Reading a nanobody interface on a NIPSNAP domain-containing protein

A proline near the start of a helix is the landmark of this site on the target, a NIPSNAP domain-containing protein. Around it lies a helical surface of alanines and leucines, bordered by polar and charged side chains. All structures and binding changes described here are computed predictions rather than measurements.

Target sequence: MITCHLKYVIDPYQLPAFEAYGKLWIDLVNRMGGVHHGYFLPSEGANNIAYALFSFESLAAYEQYRTASQTDPECIAAFALAEQQRFILSYERSFLRPMLG

Starting nanobody: EVQLVESGGGLVQPGRSLTLSCAASGFTLNDNFLGWYRQAPGKQRELVAAIIIDYNLTADSVKGRFTISRDNAKNSIYLQMNSLRPEDTALYYCAAAQGSGRDYYWGQGTQVTVSS

Predicted complex (target, then binder):
């Protein structure tokens, strides 16, 4: 199992748009072979940093998910939303070995 | 049973307008994703416009000319198409996501042909 960790720098004045985006991706990842562990939004501290975590059985499974997302109509619309609204300023993606207990 | 039915297509001259309708039955359109897509002969299906959790978006190719809307009382979505061009000729589909299962449904499509 491999876990994708995403660190987002977001526009703090567009948090509702980022939340809508995150809700879509929780469902999309889950129906496309992954397990989404959720989004973690600003609370105390920095007002513009958010995280997301989701897992796949392997990097091969993750690659299949990425390929499928390029042609999935709902994924395409989600990408278009982020591009047009500009609520994500930048991100870092890392792949980690999970130790969940 | 769940159905999406498009209507309002036809043959129109360039520069004219059409309104497409998509009526849903068997479910309520107050889900988080509603979209219009089109497919021209020999090309891949492309996004035209969508409503995502109260955010409206429109593809760059039709921005300023096409507008998506919904009428919850009629359980329908619409595509207002203004200043139609020959390159808008395509089969137009509506799509909606349903429930926590995240499957989305397609209509059968309605043909729009823009030609003199």
């Amino acid at each position: 199992m491999i876990t994708c960790h995403l660190k987002y720098v977001i526009d703090p004045y567009q948090l509702p748009a980022f939340e809508a985006y995150g809700k879509l991706w929780i469902d999309l990842v889950n129906r496309m072979g992954g397990v989404h562990h959720g989004y973690f939004l600003p609370s105390e501290g920095a007002n513009n940093i958010a995280y997301a975590l989701f897992s796949f059985e392997s990097l091969a499974a993750y690659e299949q998910y990425r390929t499928a997302s390029q042609t999935d109509p709902e994924c395409i619309a989600a990408f278009a939303l982020a591009e047009q609204q500009r609520f994500i300023l930048s991100y870092e993606r890392s792949f980690l070995r999970p130790m969940l207990g | 049973e769940v159905q999406l039915v498009e209507s309002g297509g036809g043959l129109v001259q360039p520069g004219r307008s059409l309104t497409l309708s998509c009526a849903a039955s068997g479910f309520t359109l107050n889900d988080n994703f509603l979209g219009w897509y089109r497919q021209a002969p020999g090309k891949q299906r492309e996004l035209v416009a969508a409503i995502i959790i109260d955010y409206n978006l429109t593809a760059d190719s039709v921005k300023g000319r096409f507008t998506i809307s919904r009428d919850n009382a009629k359980n329908s979505i619409y595509l207002q198409m203004n200043s139609l061009r020959p390159e808008d000729t395509a089969l137009y589909y509506c799509a909606a996501a349903q429930g926590s299962g995240r499957d989305y449904y397609w209509g059968q499509g309605t043909q729009v042909t823009v030609s003199s």

Numbering runs sequentially along each chain, not by an antibody scheme, and residues belong to the binder unless marked as the target's. At the start, framework residues Y37 and W106 rest on target P73. CDR1 lies beside them, CDR2 covers the alanines and leucines, and CDR3 reaches target D27 and R31. Each candidate is built on the incumbent, the best design so far, and compared with it.

1. After I52V/I53Y in CDR2, how well does the nanobody bind? Result: Probably better than before, and both replacements carry forward. The smaller V52 keeps target L24 but gives up target A77 and L81. Y53 holds target A20 and L24 and adds target K23, while Y55 gains target Q85. The ring may suit lysine's long hydrocarbon stem, though either replacement could be responsible.

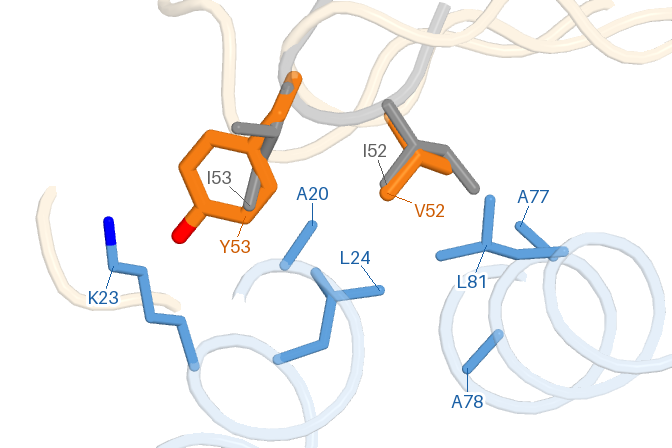
I52V/I53Y near target A20, K23, L24, A77 and L81, with old side chains gray, new ones orange and target residues blue. The close-ups each come from a single predicted structure, whose polar contacts are dashed; the discussion ignores those that don't recur across predictions.

2. Is the predicted effect of N32W/S100Y on affinity enhancing, neutral or detrimental? Result: Strongly detrimental. N32 in CDR1 and S100 in CDR3 only graze target D27, with N32 also brushing target L24. The candidate cannot be placed reliably, so its contacts are unknown, but large rings may crowd this edge.

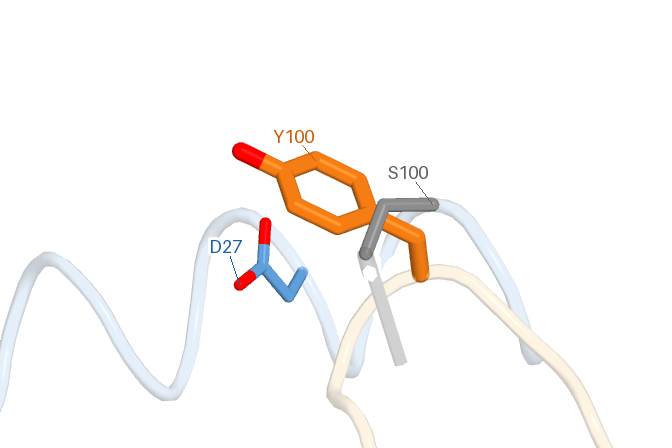
S100Y beside target D27.

3. Is Y53I/D54N expected to improve on the incumbent? Result: No, it is a step backward. Isoleucine retains target A20 and L24 but loses target K23, and position 54 makes no lasting contact in either form. This suggests that tyrosine's extra reach matters.

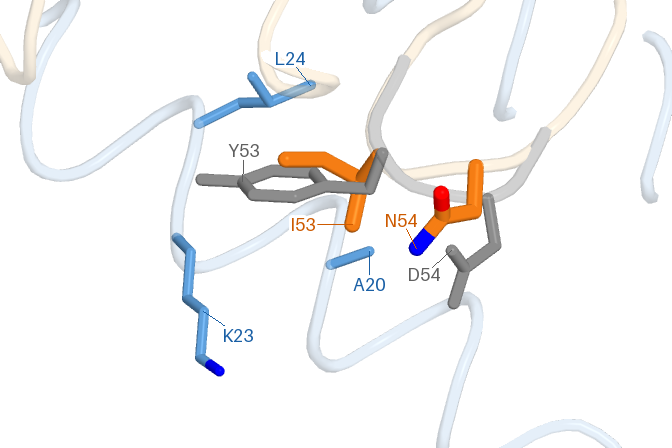
Y53I/D54N with target A20, K23 and L24.

4. Is F33Y/Y55F predicted to be the better binder? Result: No, predicted worse. In CDR1, Y33 keeps target E74 and A77 but loses target P73. F55 gains target P16 and A20, yet loses target Q85 and, lacking a hydroxyl, the hydrogen bond to the backbone of target A17. Either replacement could carry the cost.

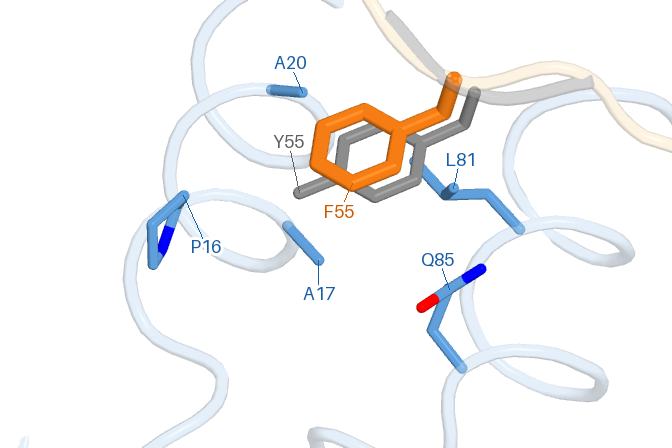
Y55F among target P16, A17, A20, L81 and Q85.

5. Were the binder to carry S100D/G101A, how would it fare? Result: Likely on par with the incumbent, which stays. The original CDR3 residues just brush target D27 and R31, and their replacements make no persistent contact, so little seems to be at stake.

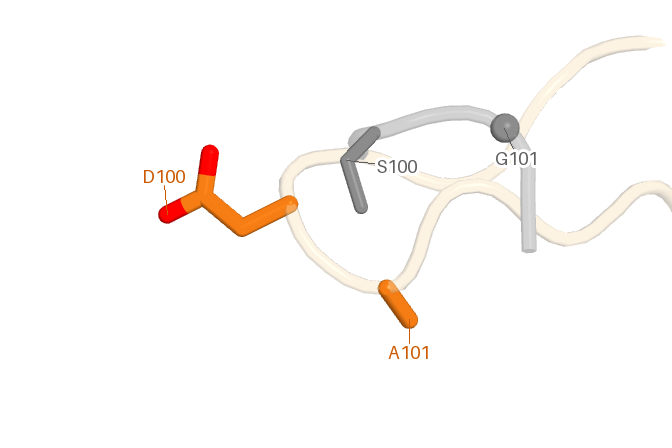
S100D/G101A, with the old binder overlaid on the new pose and no target residue near enough to draw.

6. After F33S/Y55F, how well is the nanobody expected to bind? Result: Probably less well than before. Serine keeps only target E74, leaving target P73 and A77, and Y104 slips off target R31. F55 again spreads onto target P16 and A20 without the hydrogen bond. That added packing apparently cannot offset the losses.

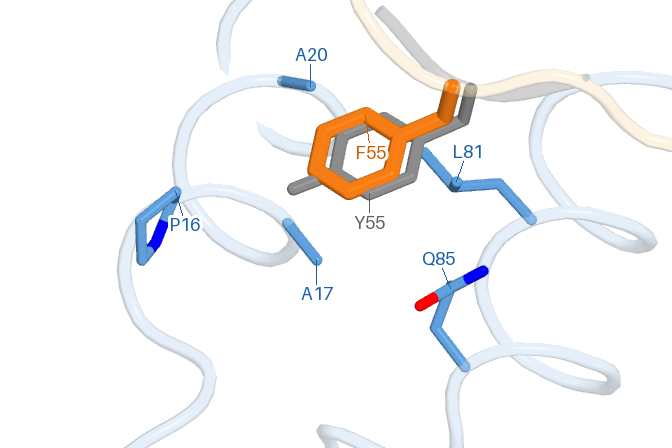
Y55F beside target P16, A17, A20, L81 and Q85.

7. How would you classify the modelled effect of A50K/Y53N on affinity? Result: Strongly detrimental. In the incumbent, CDR2's A50 sits lightly against target A77, and Y53 covers target A20, K23 and L24. No dependable arrangement emerges for the candidate. Lysine may force a charge into a tight space, while asparagine offers little nonpolar surface.

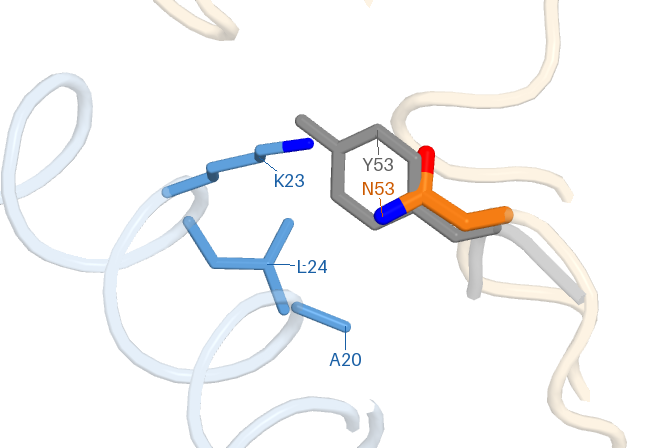
Y53N overlaid on the incumbent's pose, near target A20, K23 and L24.

8. Is F33N/A50V a predicted improvement? Result: No, it is a setback. V50 settles against target A77, but N33 loses target P73 and A77, and Y104 leaves target R31. A larger residue at 50 seems a poor substitute for the ring at 33.

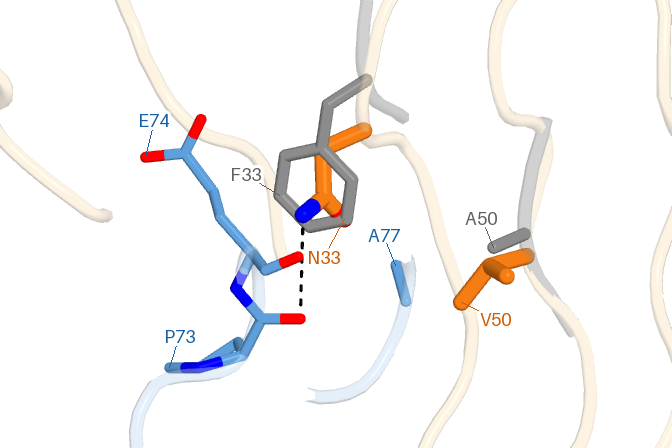
F33N/A50V with target P73, E74 and A77.

9. Is T58S/S100R predicted to bind better? Result: No, predicted comparable, so neither replacement is kept. Position 58 in CDR2 hydrogen-bonds to target Q84 through its backbone, which serine does as threonine did. R100 finds no stable partner.

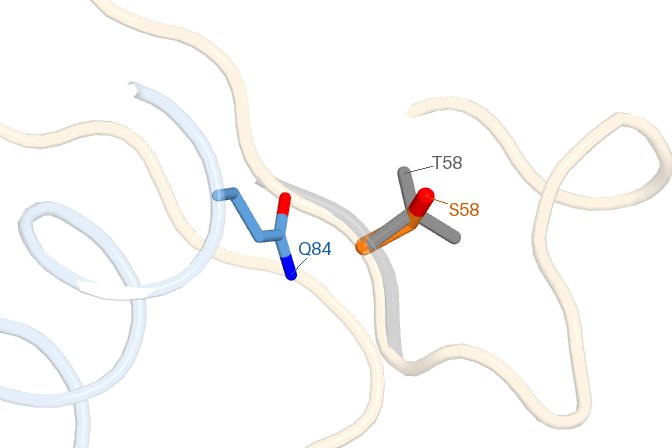
T58S beside target Q84.

10. With F33S/G101I, how would the binder fare against the incumbent? Result: Likely worse. S33 again loses target P73 and A77, Y104 loses target R31, and I101 adds no lasting contact. The recurring pattern points toward F33, although it has not been replaced alone.

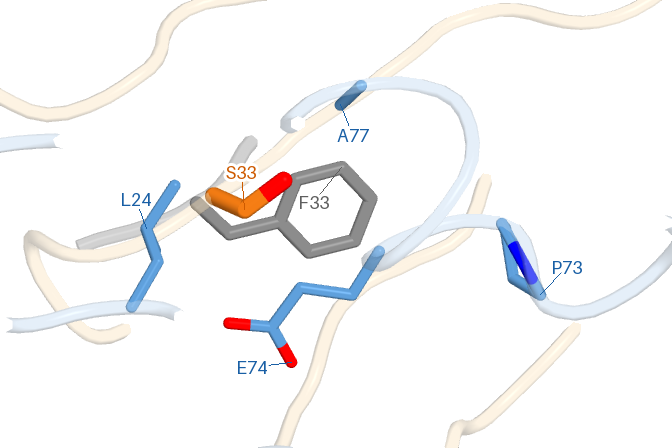
F33S near target L24, P73, E74 and A77.

11. After V52Y/Y104D, how well is the nanobody predicted to bind? Result: Far less well than before. In the incumbent, V52 touches target L24 and CDR3's Y104 lies on target R31 and P73. The candidate has no trustworthy placement. Tyrosine may be too large at 52, and aspartate at 104 may be repelled by target D72 and E74.

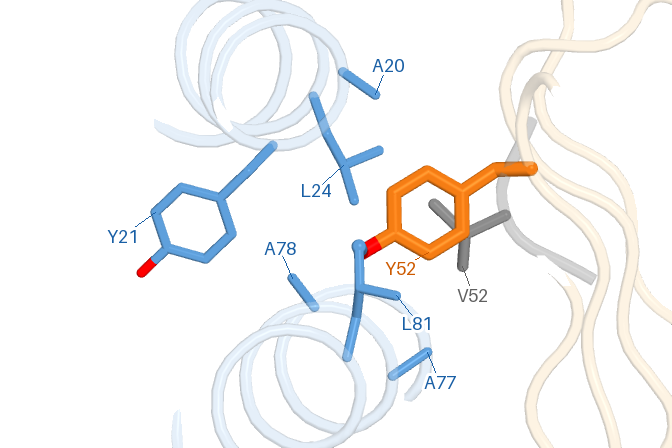
V52Y among target A20, Y21, L24, A77, A78 and L81.

12. Is the computed effect of N32R/S100K enhancing, neutral or detrimental? Result: Enhancing, and this candidate becomes the incumbent. Where asparagine only skimmed the surface, R32 lies against target L24 and forms salt bridges with target D27 and E74. A95 also gains target P73. K100 merely grazes target D27, so arginine is the likelier cause. Unlike the tryptophan of candidate 2, it offers a flexible stem to the leucine and a positive tip to the acids.

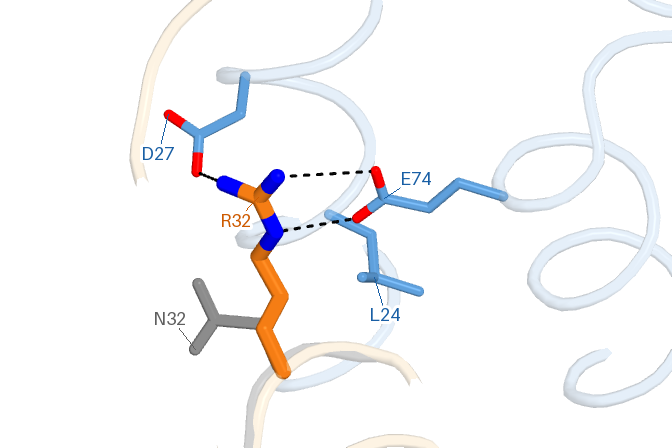
N32R with target L24, D27 and E74.

13. Is T58Y/Y104A expected to improve on this incumbent? Result: Yes, an improvement, and both replacements carry forward. Y58 preserves the backbone hydrogen bond to target Q84. A104 gives up most of tyrosine's contact with target R31, D72 and P73, while the G101 backbone gains a hydrogen bond to target D27. CDR3 may settle better, despite bringing D103 near the like charge of target D72, but the contacts do not fully explain the gain.

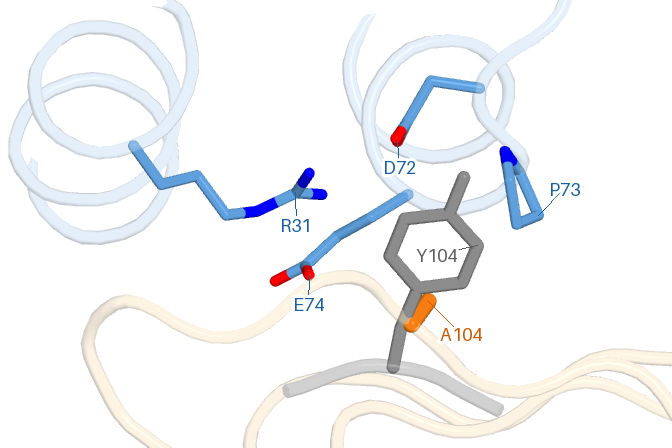
Y104A near target R31, D72, P73 and E74.

14. Is F33Y/L57Q predicted to be the better binder? Result: No, predicted far worse. Y33 keeps all of phenylalanine's partners this time. In CDR2, Q57 retains target A80 and L81 but loses target Q84, while L47 gains target I76 and V52 gains target A77. These shifts hardly explain so large a drop; burying polar groups against nonpolar surface may be the cost.

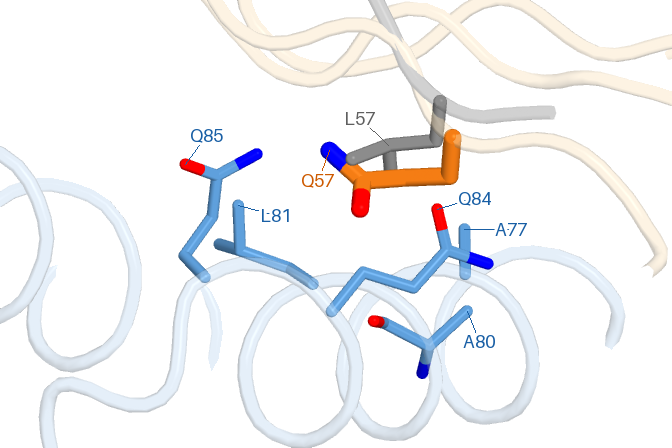
L57Q among target A77, A80, L81, Q84 and Q85.

15. Were the binder to carry Y55V/A104R, how would it fare? Result: Likely far worse than the incumbent. V55 keeps target L81 and Q85 but loses target A17, hydrogen bond included. R104 forms a salt bridge with target D72, yet sits near positively charged target R31. D103 loses its salt bridge to that arginine, and G101 its bond to target D27, so both loops may suffer.

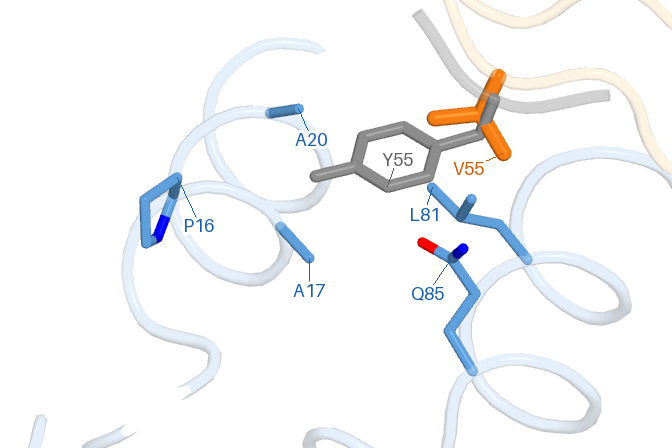
Y55V with target P16, A17, A20, L81 and Q85.

16. After L57N/D103G, how well is the nanobody expected to bind? Result: Probably less well than before. N57 hydrogen-bonds to target Q85 but leaves target A80 and L81. G103 removes the charge near target D72, along with the salt bridge to target R31. Together, the losses appear to outweigh the gains.

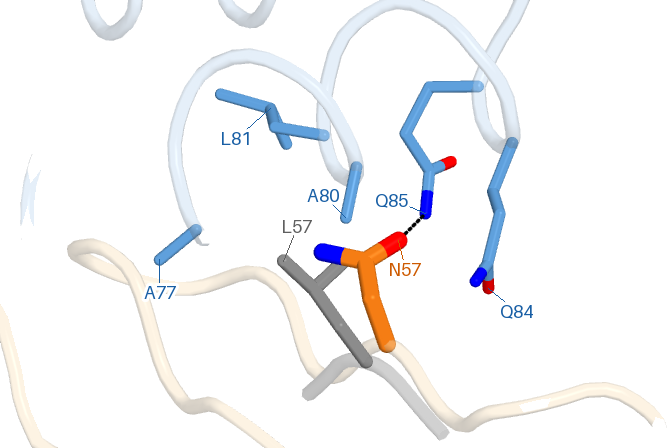
L57N near target A77, A80, L81, Q84 and Q85.

The best design overall is candidate 13, carrying N32R/I52V/I53Y/T58Y/S100K/Y104A. It is predicted to bind far better than the start, and its interface is modelled with confidence.

Final sequence: EVQLVESGGGLVQPGRSLTLSCAASGFTLNDRFLGWYRQAPGKQRELVAAIVYDYNLYADSVKGRFTISRDNAKNSIYLQMNSLRPEDTALYYCAAAQGKGRDAYWGQGTQVTVSS

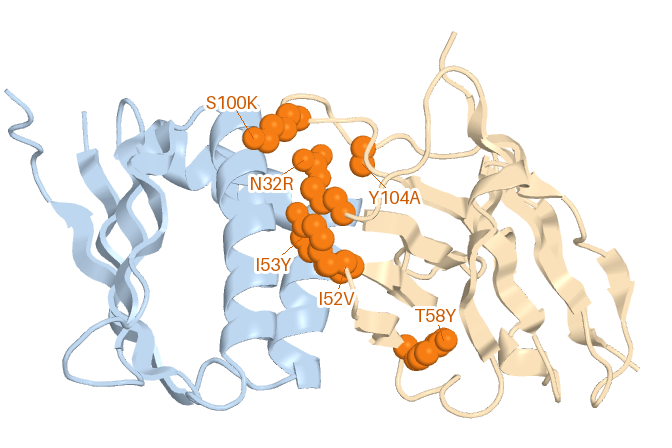
The final complex, with the target pale blue, the binder pale orange and side chains that differ from the start as orange spheres.

The predictions favor a binder that covers this target's nonpolar center and pairs with the charges around it. F33, Y37, A95 and W106 surround target P73. In CDR2, the favored set is a compact V52 on target L24, an aromatic Y53 reaching target K23, a Y55 whose hydroxyl can bond to the backbone of target A17, and a nonpolar L57 on target A80 and L81. At the rim, R32 links target D27 and E74, and D103 pairs with target R31 beside a small residue at 104. Positions 58, 101 and 102 contribute through their backbones, and position 100 tolerates either charge.

Because the replacements come in pairs, individual blame remains an inference. Still, the predictions argue against polar replacements at 33 or 57, losing tyrosine at 53 or 55, bulky rings at 32 or 52, lysine at 50, and either charge at 104.